A binder for LptC, the periplasmic lipopolysaccharide export protein of a Saprospiraceae bacterium, faces a mixed chemical problem. The site spreads over strands and loops, where arginines, acidic residues and small polar groups surround a tyrosine. Polar groups that give up water on binding need new partners, while nonpolar surfaces need a close fit.

Target sequence: MLTLLVGLVSCQKEELRSGLSFEEIHLPDIQARKGQLSDENILATDSTGLVLEICEILLYRTNSGRYGKMKILSIDPADNYRLTVQAVTYQNDGTIFSEAESLEIRGTYTGDLDSMLESGPQNDFHWRRENETETSLDPRGSAVFAHY

Starting binder, a helical miniprotein of 70 residues: QTLREQFEEFYSENIGDDVDPFEVIKEFMLMAKANGASMEDIVYVINQVKPDASEDERYWEVVKEVEKSN

Predicted starting complex, target first:
């Protein structure tokens, strides 16, 4: 019987799903799905637990019009629902404009996916806590998101 | 008195025609932080009471200013 300590989380189960892996997705792949991007809020947790899955990939376009991708690394209910993501924002020529291996957004705070900062100069989403169990990713300004 | 009740009372007592709402919010945040409230609790309370504030870039500038203060 294999036993592991609490706190280790891995994206191991995402490999043989649909589409490309996070690393394989590049600007053309994101732009091919631009019609799916919307400003609708994305429910992330509710009273049953996580709705947005660990390792799930979201595609986005920032307020500045840059396309990118993020991978959900963790959401921690015990720590103000702190969101941790890996994210890459591309320039229009397909080179990387900005990236973070671990961008952390406290519950109720905002995220800026151009600057890769919690509550930066122009935030693309609000990591909103509606109540004690519900959190959502709420697009801000002209930013838009989609599930991959 | 809960932090929410403190904010609601403070805001109602200090808002007015010639008063910048974000200065009232900043004043409350500084006071609450000095009294031992965490920034996470303060931001949560204000976002619940004033959700429109979170949509304004000035709000997040105020939050950053308060977090840097002693």
């Amino acid at each position: 019987m294999l036993t592991l300590l609490v706190g280790l989380v891995s994206c191991q189960k995402e490999e043989l799903r649909s589409g490309l892996s996070f690393e394989e997705i590049h600007l053309p792949d994101i732009q091919a799905r631009k019609g799916q991007l919307s400003d609708e809020n994305i429910l992330a947790t509710d009273s049953t637990g996580l709705v947005l899955e660990i390792c799930e990939i979201l595609l986005y376009r920032t307020n500045s019009g840059r396309y990118g991708k993020m991978k959900i690394l963790s959401i921690d209910p015990a720590d103000n629902y702190r969101l941790t993501v890996q994210a890459v924002t591309y320039q229009n020529d397909g080179t990387i404009f900005s990236e973070a291996e671990s961008l952390e957004i406290r519950g109720t705070y905002t995220g800026d996916l151009d600057s890769m900062l919690e509550s930066g100069p122009q935030n693309d989403f609000h990591w909103r806590r509606e109540n004690e169990t519900e959190t959502s990713l709420d697009p801000r300004g002209s930013a838009v998101f989609a599930h991959y | 008195q809960t932090l929410r009740e403190q904010f609601e009372e403070f805001y109602s007592e200090n808002i007015g025609d010639d008063v910048d709402p974000f200065e009232v919010i900043k004043e409350f945040m500084l006071m609450a932080k000095a009294n031992g409230a965490s920034m996470e609790d303060i931001v949560y309370v204000i976002n619940q009471v004033k959700p429109d504030a979170s949509e304004d870039e000035r709000y997040w500038e105020v939050v950053k200013e308060v977090e840097k203060s002693n």

All structures and changes in binding described here are computed, and none is measured. Each candidate is made from, and compared with, the parent sequence, meaning the best design so far.

At the outset, the binder's helix 3 lies against the target's R82, R106, T108, Y109 and R129. Helix 4 reaches the target's R140, and helix 5 meets R106, Y109 and T110.

## Candidate 1: E67M

With E67M, predicted affinity is far lower. In helix 5 of the parent, E67 forms a salt bridge with the target's R106 and a hydrogen bond to its Y109. Methionine has similar reach but lacks the carboxylate, which probably explains why no reliable complex is predicted. The parent sequence is kept.

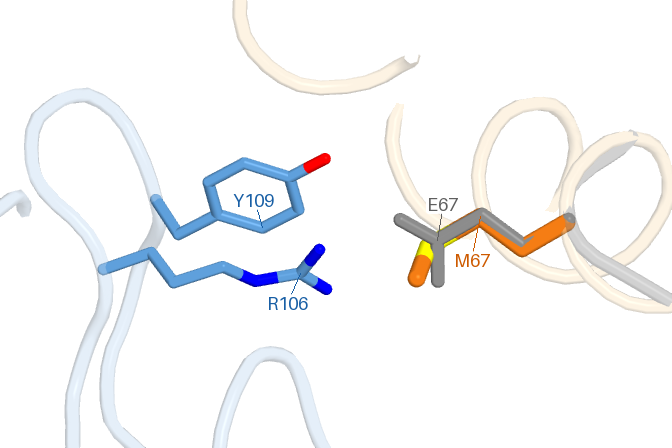
E67M laid onto the parent's pose near target R106 and Y109, with the old side chain gray, the new one orange and target residues blue. Each close-up shows one of several predicted models, with close polar atoms joined by dashes; the text counts only contacts that most of the models share.

## Candidate 2: I46S/N47D/E55D

The combination I46S/N47D/E55D ranks far better. In helix 3, N47 hydrogen-bonds to the backbone of the target's T108, whereas the similarly sized but charged D47 forms a salt bridge with its R128. Position 46, in the same helix, makes no lasting contact as either residue. In helix 4, E55 rests against the target's R140, which the shorter D55 only grazes.

The new charge pair is a plausible source of the gain, but this comparison cannot separate the replacements. All three enter the parent sequence.

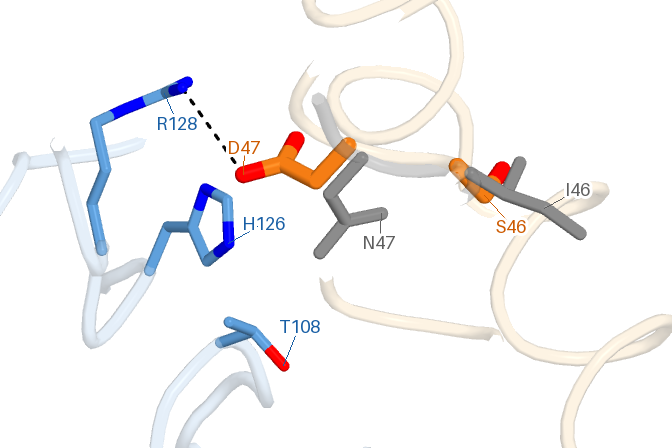
N47D and I46S, with target T108, H126 and R128.

## Candidate 3: D55A

D55A is expected to hurt greatly. Although D55 in helix 4 makes only glancing contact with the target's R140, alanine leaves the binder without a dependable pose. Opposite charges attract without close packing, so the acid may matter more than its contact suggests. Aspartate stays.

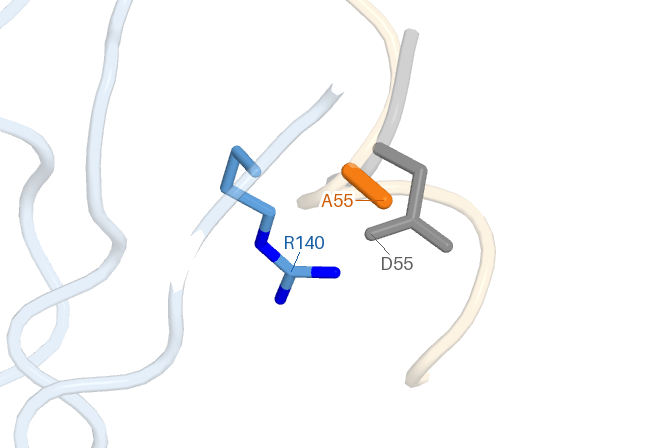
D55A laid onto the parent's pose, beside target R140.

## Candidate 4: Y44F

Y44F leaves predicted affinity essentially unchanged. Y44, in helix 3, packs against the target's R129, and F44 keeps that contact while also touching T108. Elsewhere, the binder's E57 gains a hydrogen bond to the backbone of target N123. Since phenylalanine is tyrosine without its hydroxyl, that group appears dispensable. With no clear advantage, the replacement is not adopted.

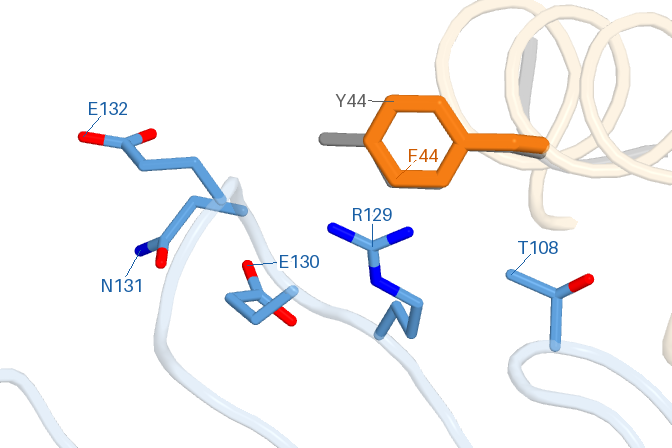
Y44F, with target T108 and R129 through E132.

## Candidate 5: M39R/E40D/V63I

M39R/E40D/V63I underperforms by a wide margin in silico. In the parent's helix 3, M39 brushes the target's Y109, while E40 lies against N80 and R106, close to the like-charged D79. V63, in helix 5, packs against target Y109.

The candidate has no trustworthy docked structure. Arginine brings positive charge toward an arginine-rich site, aspartate shortens the reach of position 40, and isoleucine may crowd the tyrosine. Any of these could be responsible, and none is carried forward.

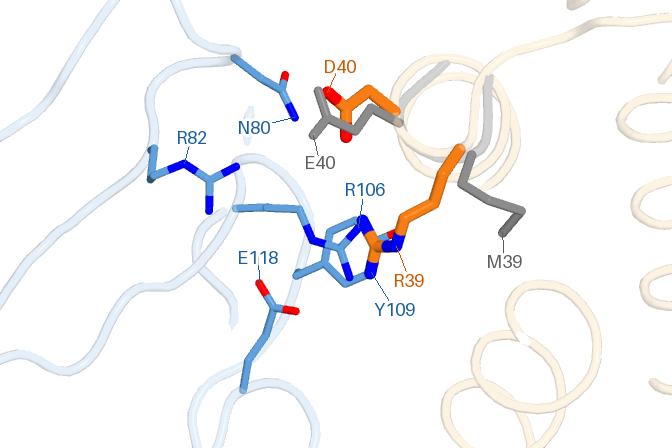
E40D and M39R laid onto the parent's pose, with target N80, R82, R106, Y109 and E118.

## Candidate 6: Y44Q

Predicted affinity decreases sharply with Y44Q. Where the tyrosine of helix 3 lies against the target's R129, glutamine only skims N80, T108 and R129. The binder's Q48, a helical turn away, also loses its hydrogen bonds to the backbone of target R129 and E130. A flat ring probably supports this patch in a way that a flexible amide cannot. Tyrosine is retained.

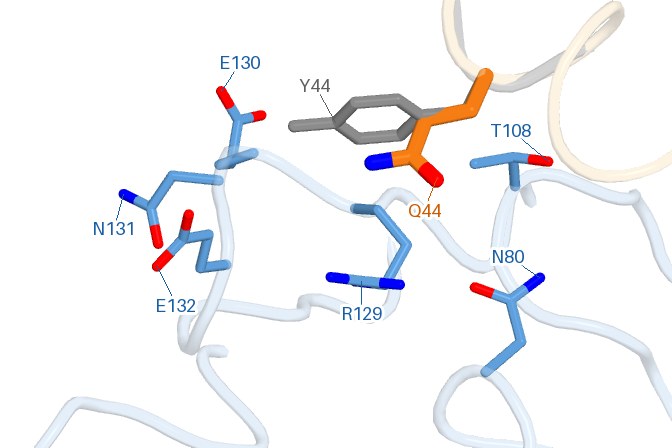
Y44Q, with target N80, T108 and R129 through E132.

## Candidate 7: E40N

E40N ranks worse. The replacement removes a helix 3 charge from beside the target's D79 and adds a hydrogen bond to N80, both apparently attractive changes. However, asparagine gives up the contact with target R106, and the binder's D47 loses its salt bridge to R128. These losses seem to outweigh the benefits, and the parent sequence stands.

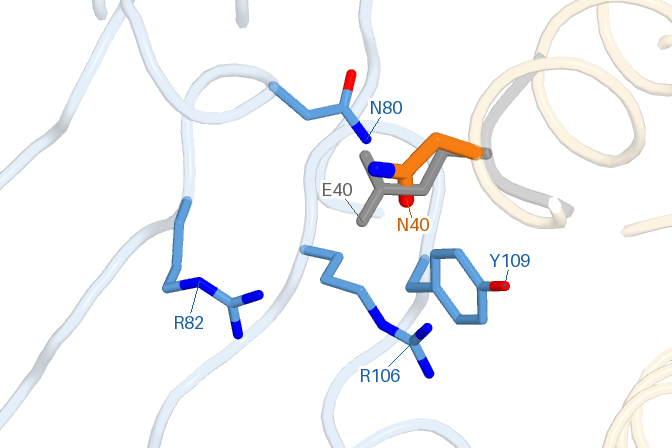
E40N, with target N80, R82, R106 and Y109.

## Candidate 8: Y44N

For Y44N, predicted affinity is much lower. N44 hydrogen-bonds to the target's N80 and packs against T108, and the binder's W60 picks up a contact with target H126. Yet this helix 3 position no longer packs against R129, and Q48 again loses its hold on the backbone of target R129 and E130. Both amides thus fall short where phenylalanine suffices, pointing to a need for the ring. The candidate is discarded.

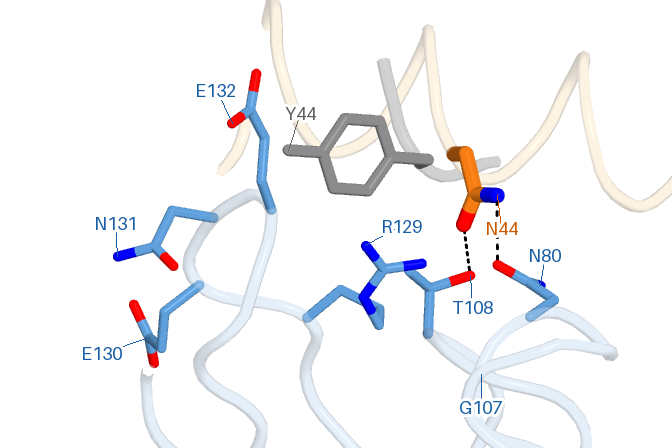
Y44N, with target N80, G107, T108 and R129 through E132.

## Candidate 9: W60Y

W60Y ranks far worse. The tryptophan in helix 5 covers the target's Y109 and T110. Tyrosine keeps T110, touches S119 and hydrogen-bonds to the backbone of T108, while the binder's K64 also settles against S119. Packing on Y109 is lost, however, suggesting that the broad indole supplies a fit that these new contacts cannot replace. Tryptophan remains.

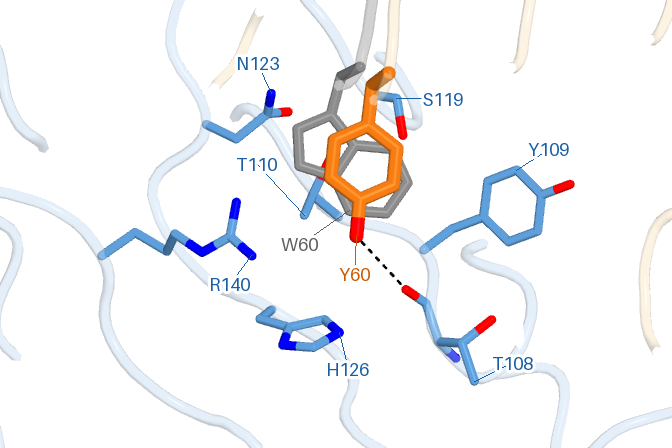
W60Y, with target T108, Y109, T110, S119, N123, H126 and R140.

## Candidate 10: D55E

Predicted affinity increases with D55E, which restores the starting residue in helix 4. Both acids merely graze the target's R140, so the contacts do not explain the gain. Glutamate's longer reach or greater helix propensity may contribute.

This candidate becomes the parent sequence. It differs from the start only by I46S/N47D, so the earlier gain belongs to one or both of those replacements.

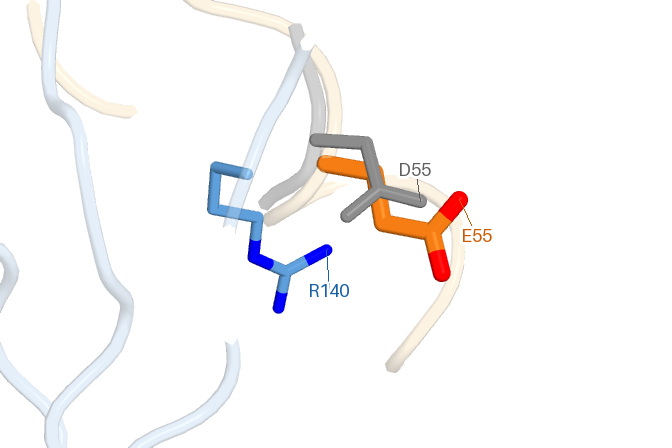
D55E, beside target R140.

## Candidate 11: E67R

E67R is expected to hurt severely. It takes away the helix 5 carboxylate that pairs with the target's R106 and accepts a hydrogen bond from Y109, and puts a positive charge in its place. No convincing binding pose emerges. Repulsion may contribute, but neutral methionine also fares badly, so loss of the acid is the simpler explanation. E67 is kept.

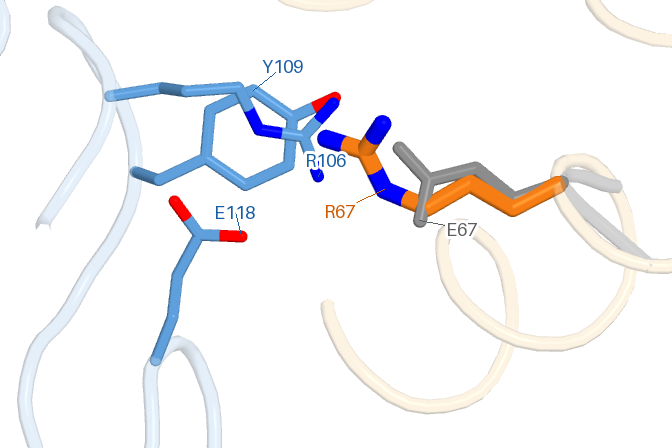
E67R laid onto the parent's pose, with target R106, Y109 and E118.

## Candidate 12: V43K/E57M/K64Q

With V43K/E57M/K64Q, predicted affinity falls steeply. The parent's V43, in helix 3, nestles against the target's T108 and Y109. In helix 5, E57 hydrogen-bonds to the backbone and side chain of target N123, and K64 lightly touches S119 and G120.

The candidate cannot be placed on the target with confidence. Lysine at 43 would force a charge into a packed spot, and methionine at 57 would forfeit the hydrogen bonds, but the individual costs are unknown. The parent sequence is unchanged.

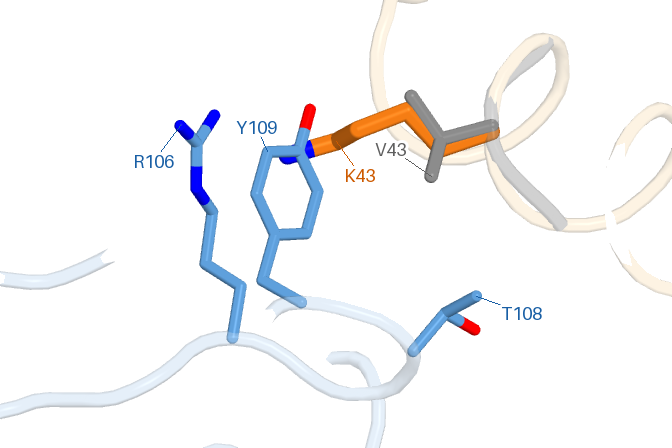
V43K laid onto the parent's pose, with target R106, T108 and Y109.

## Candidate 13: M39F/E55P/E57K

M39F/E55P/E57K underperforms heavily in silico. In the parent, M39 and E55 sit just within reach of the target's Y109 and R140, respectively, and E57 bonds to its N123. The candidate's binding mode is uncertain. Phenylalanine adds bulk to helix 3, proline may distort helix 4 while removing its acid, and lysine reverses a charge in helix 5. No single cause can be assigned, and all three are dropped.

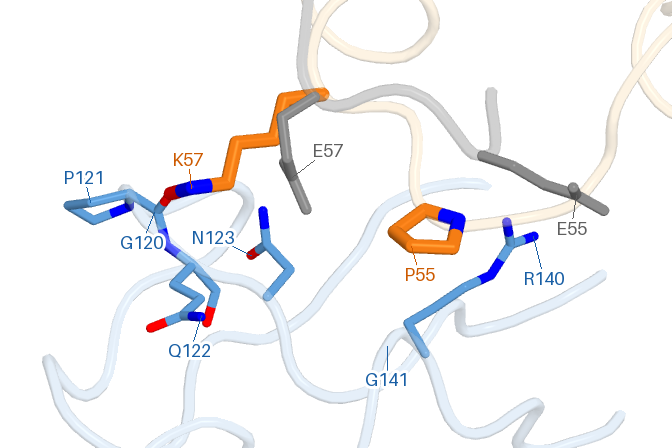
E57K and E55P, with target G120 through N123, R140 and G141.

## Candidate 14: Y44Q

Y44Q, now in the parent carrying E55, again ranks far worse. Glutamine trades the ring's packing on target R129 for faint contacts with N80, T108 and R129, and the binder's Q48 lets go of the R129 and E130 backbone. A new hydrogen bond from binder E40 to target N80 does not appear to compensate. The repeated pattern strengthens the case for an aromatic residue, and Y44 stays.

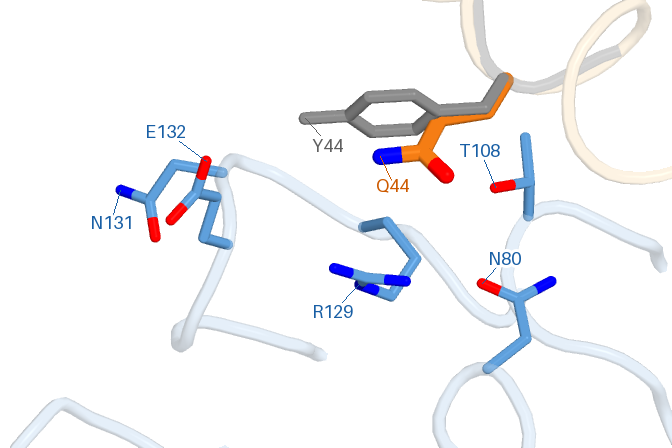
Y44Q, with target N80, T108, R129, N131 and E132.

## Candidate 15: E57D

E57D ranks about level with the parent. The shorter acid in helix 5 loses the hydrogen bonds to the target's N123 and only brushes P121. Those bonds therefore seem to add little, although this replacement preserves the negative charge and leaves its role untested. The parent sequence keeps glutamate.

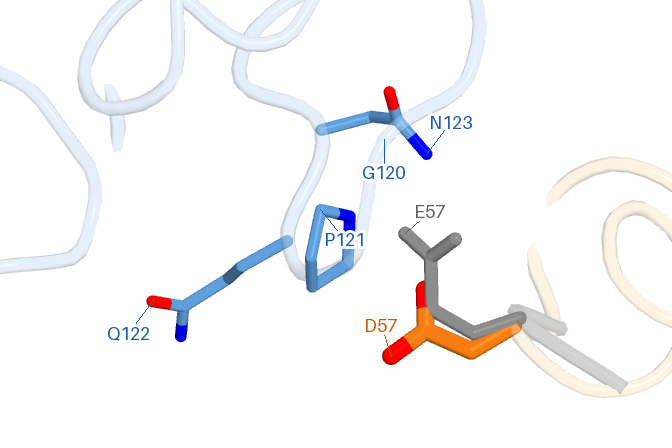
E57D, with target G120 through N123.

## Candidate 16: K50E

K50E outperforms the parent in silico. Position 50 lies in a binder loop, and neither residue makes a persistent contact with the target. The binder's E57 gains packing against target N123, but the contacts offer no direct explanation. A more negative binder may suit the site's arginines, or the loop may settle differently. The replacement is adopted.

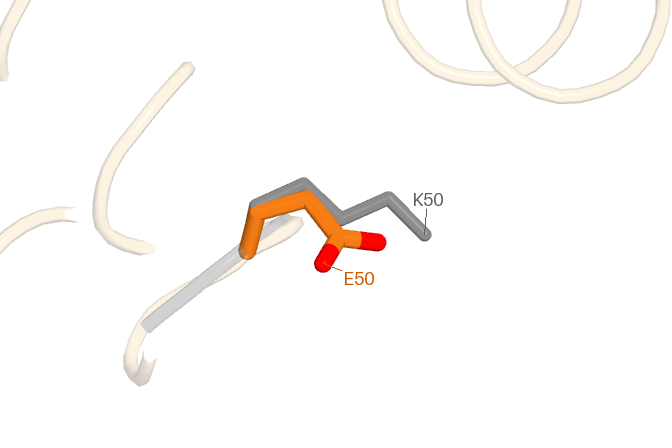
K50E, with no target residue close enough to be drawn.

## The resulting design

The best design overall carries I46S/N47D/K50E. Its predicted affinity is far higher than that of the start, and its interface is modelled with confidence.

Final sequence: QTLREQFEEFYSENIGDDVDPFEVIKEFMLMAKANGASMEDIVYVSDQVEPDASEDERYWEVVKEVEKSN

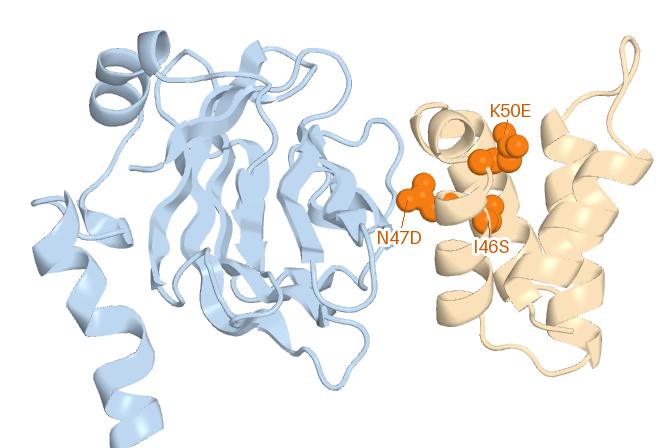
The whole final complex, with the target pale blue, the binder pale orange and the side chains that differ from the start as orange spheres.

The predictions favor a packed center bordered by acids. The binder's V43, W60 and V63 meet the target's Y109, with tryptophan preferred to tyrosine at 60; the valines are never replaced alone. Position 44 favors an aromatic ring against target R129, alongside Q48's hydrogen bonds to the R129 and E130 backbone.

Glutamate is favored at binder position 67 for target R106 and Y109, at 40 beside N80 and R106, and, despite little or no direct contact, at 50 and 55. Either acid serves at 57. S46 and D47 are supported as a pair, though in the final model D47 packs against target T108 without the R128 salt bridge. The models argue against removing the acids at 40, 55 or 67, and against exchanging aromatic packing at 44 or 60 for a new hydrogen bond.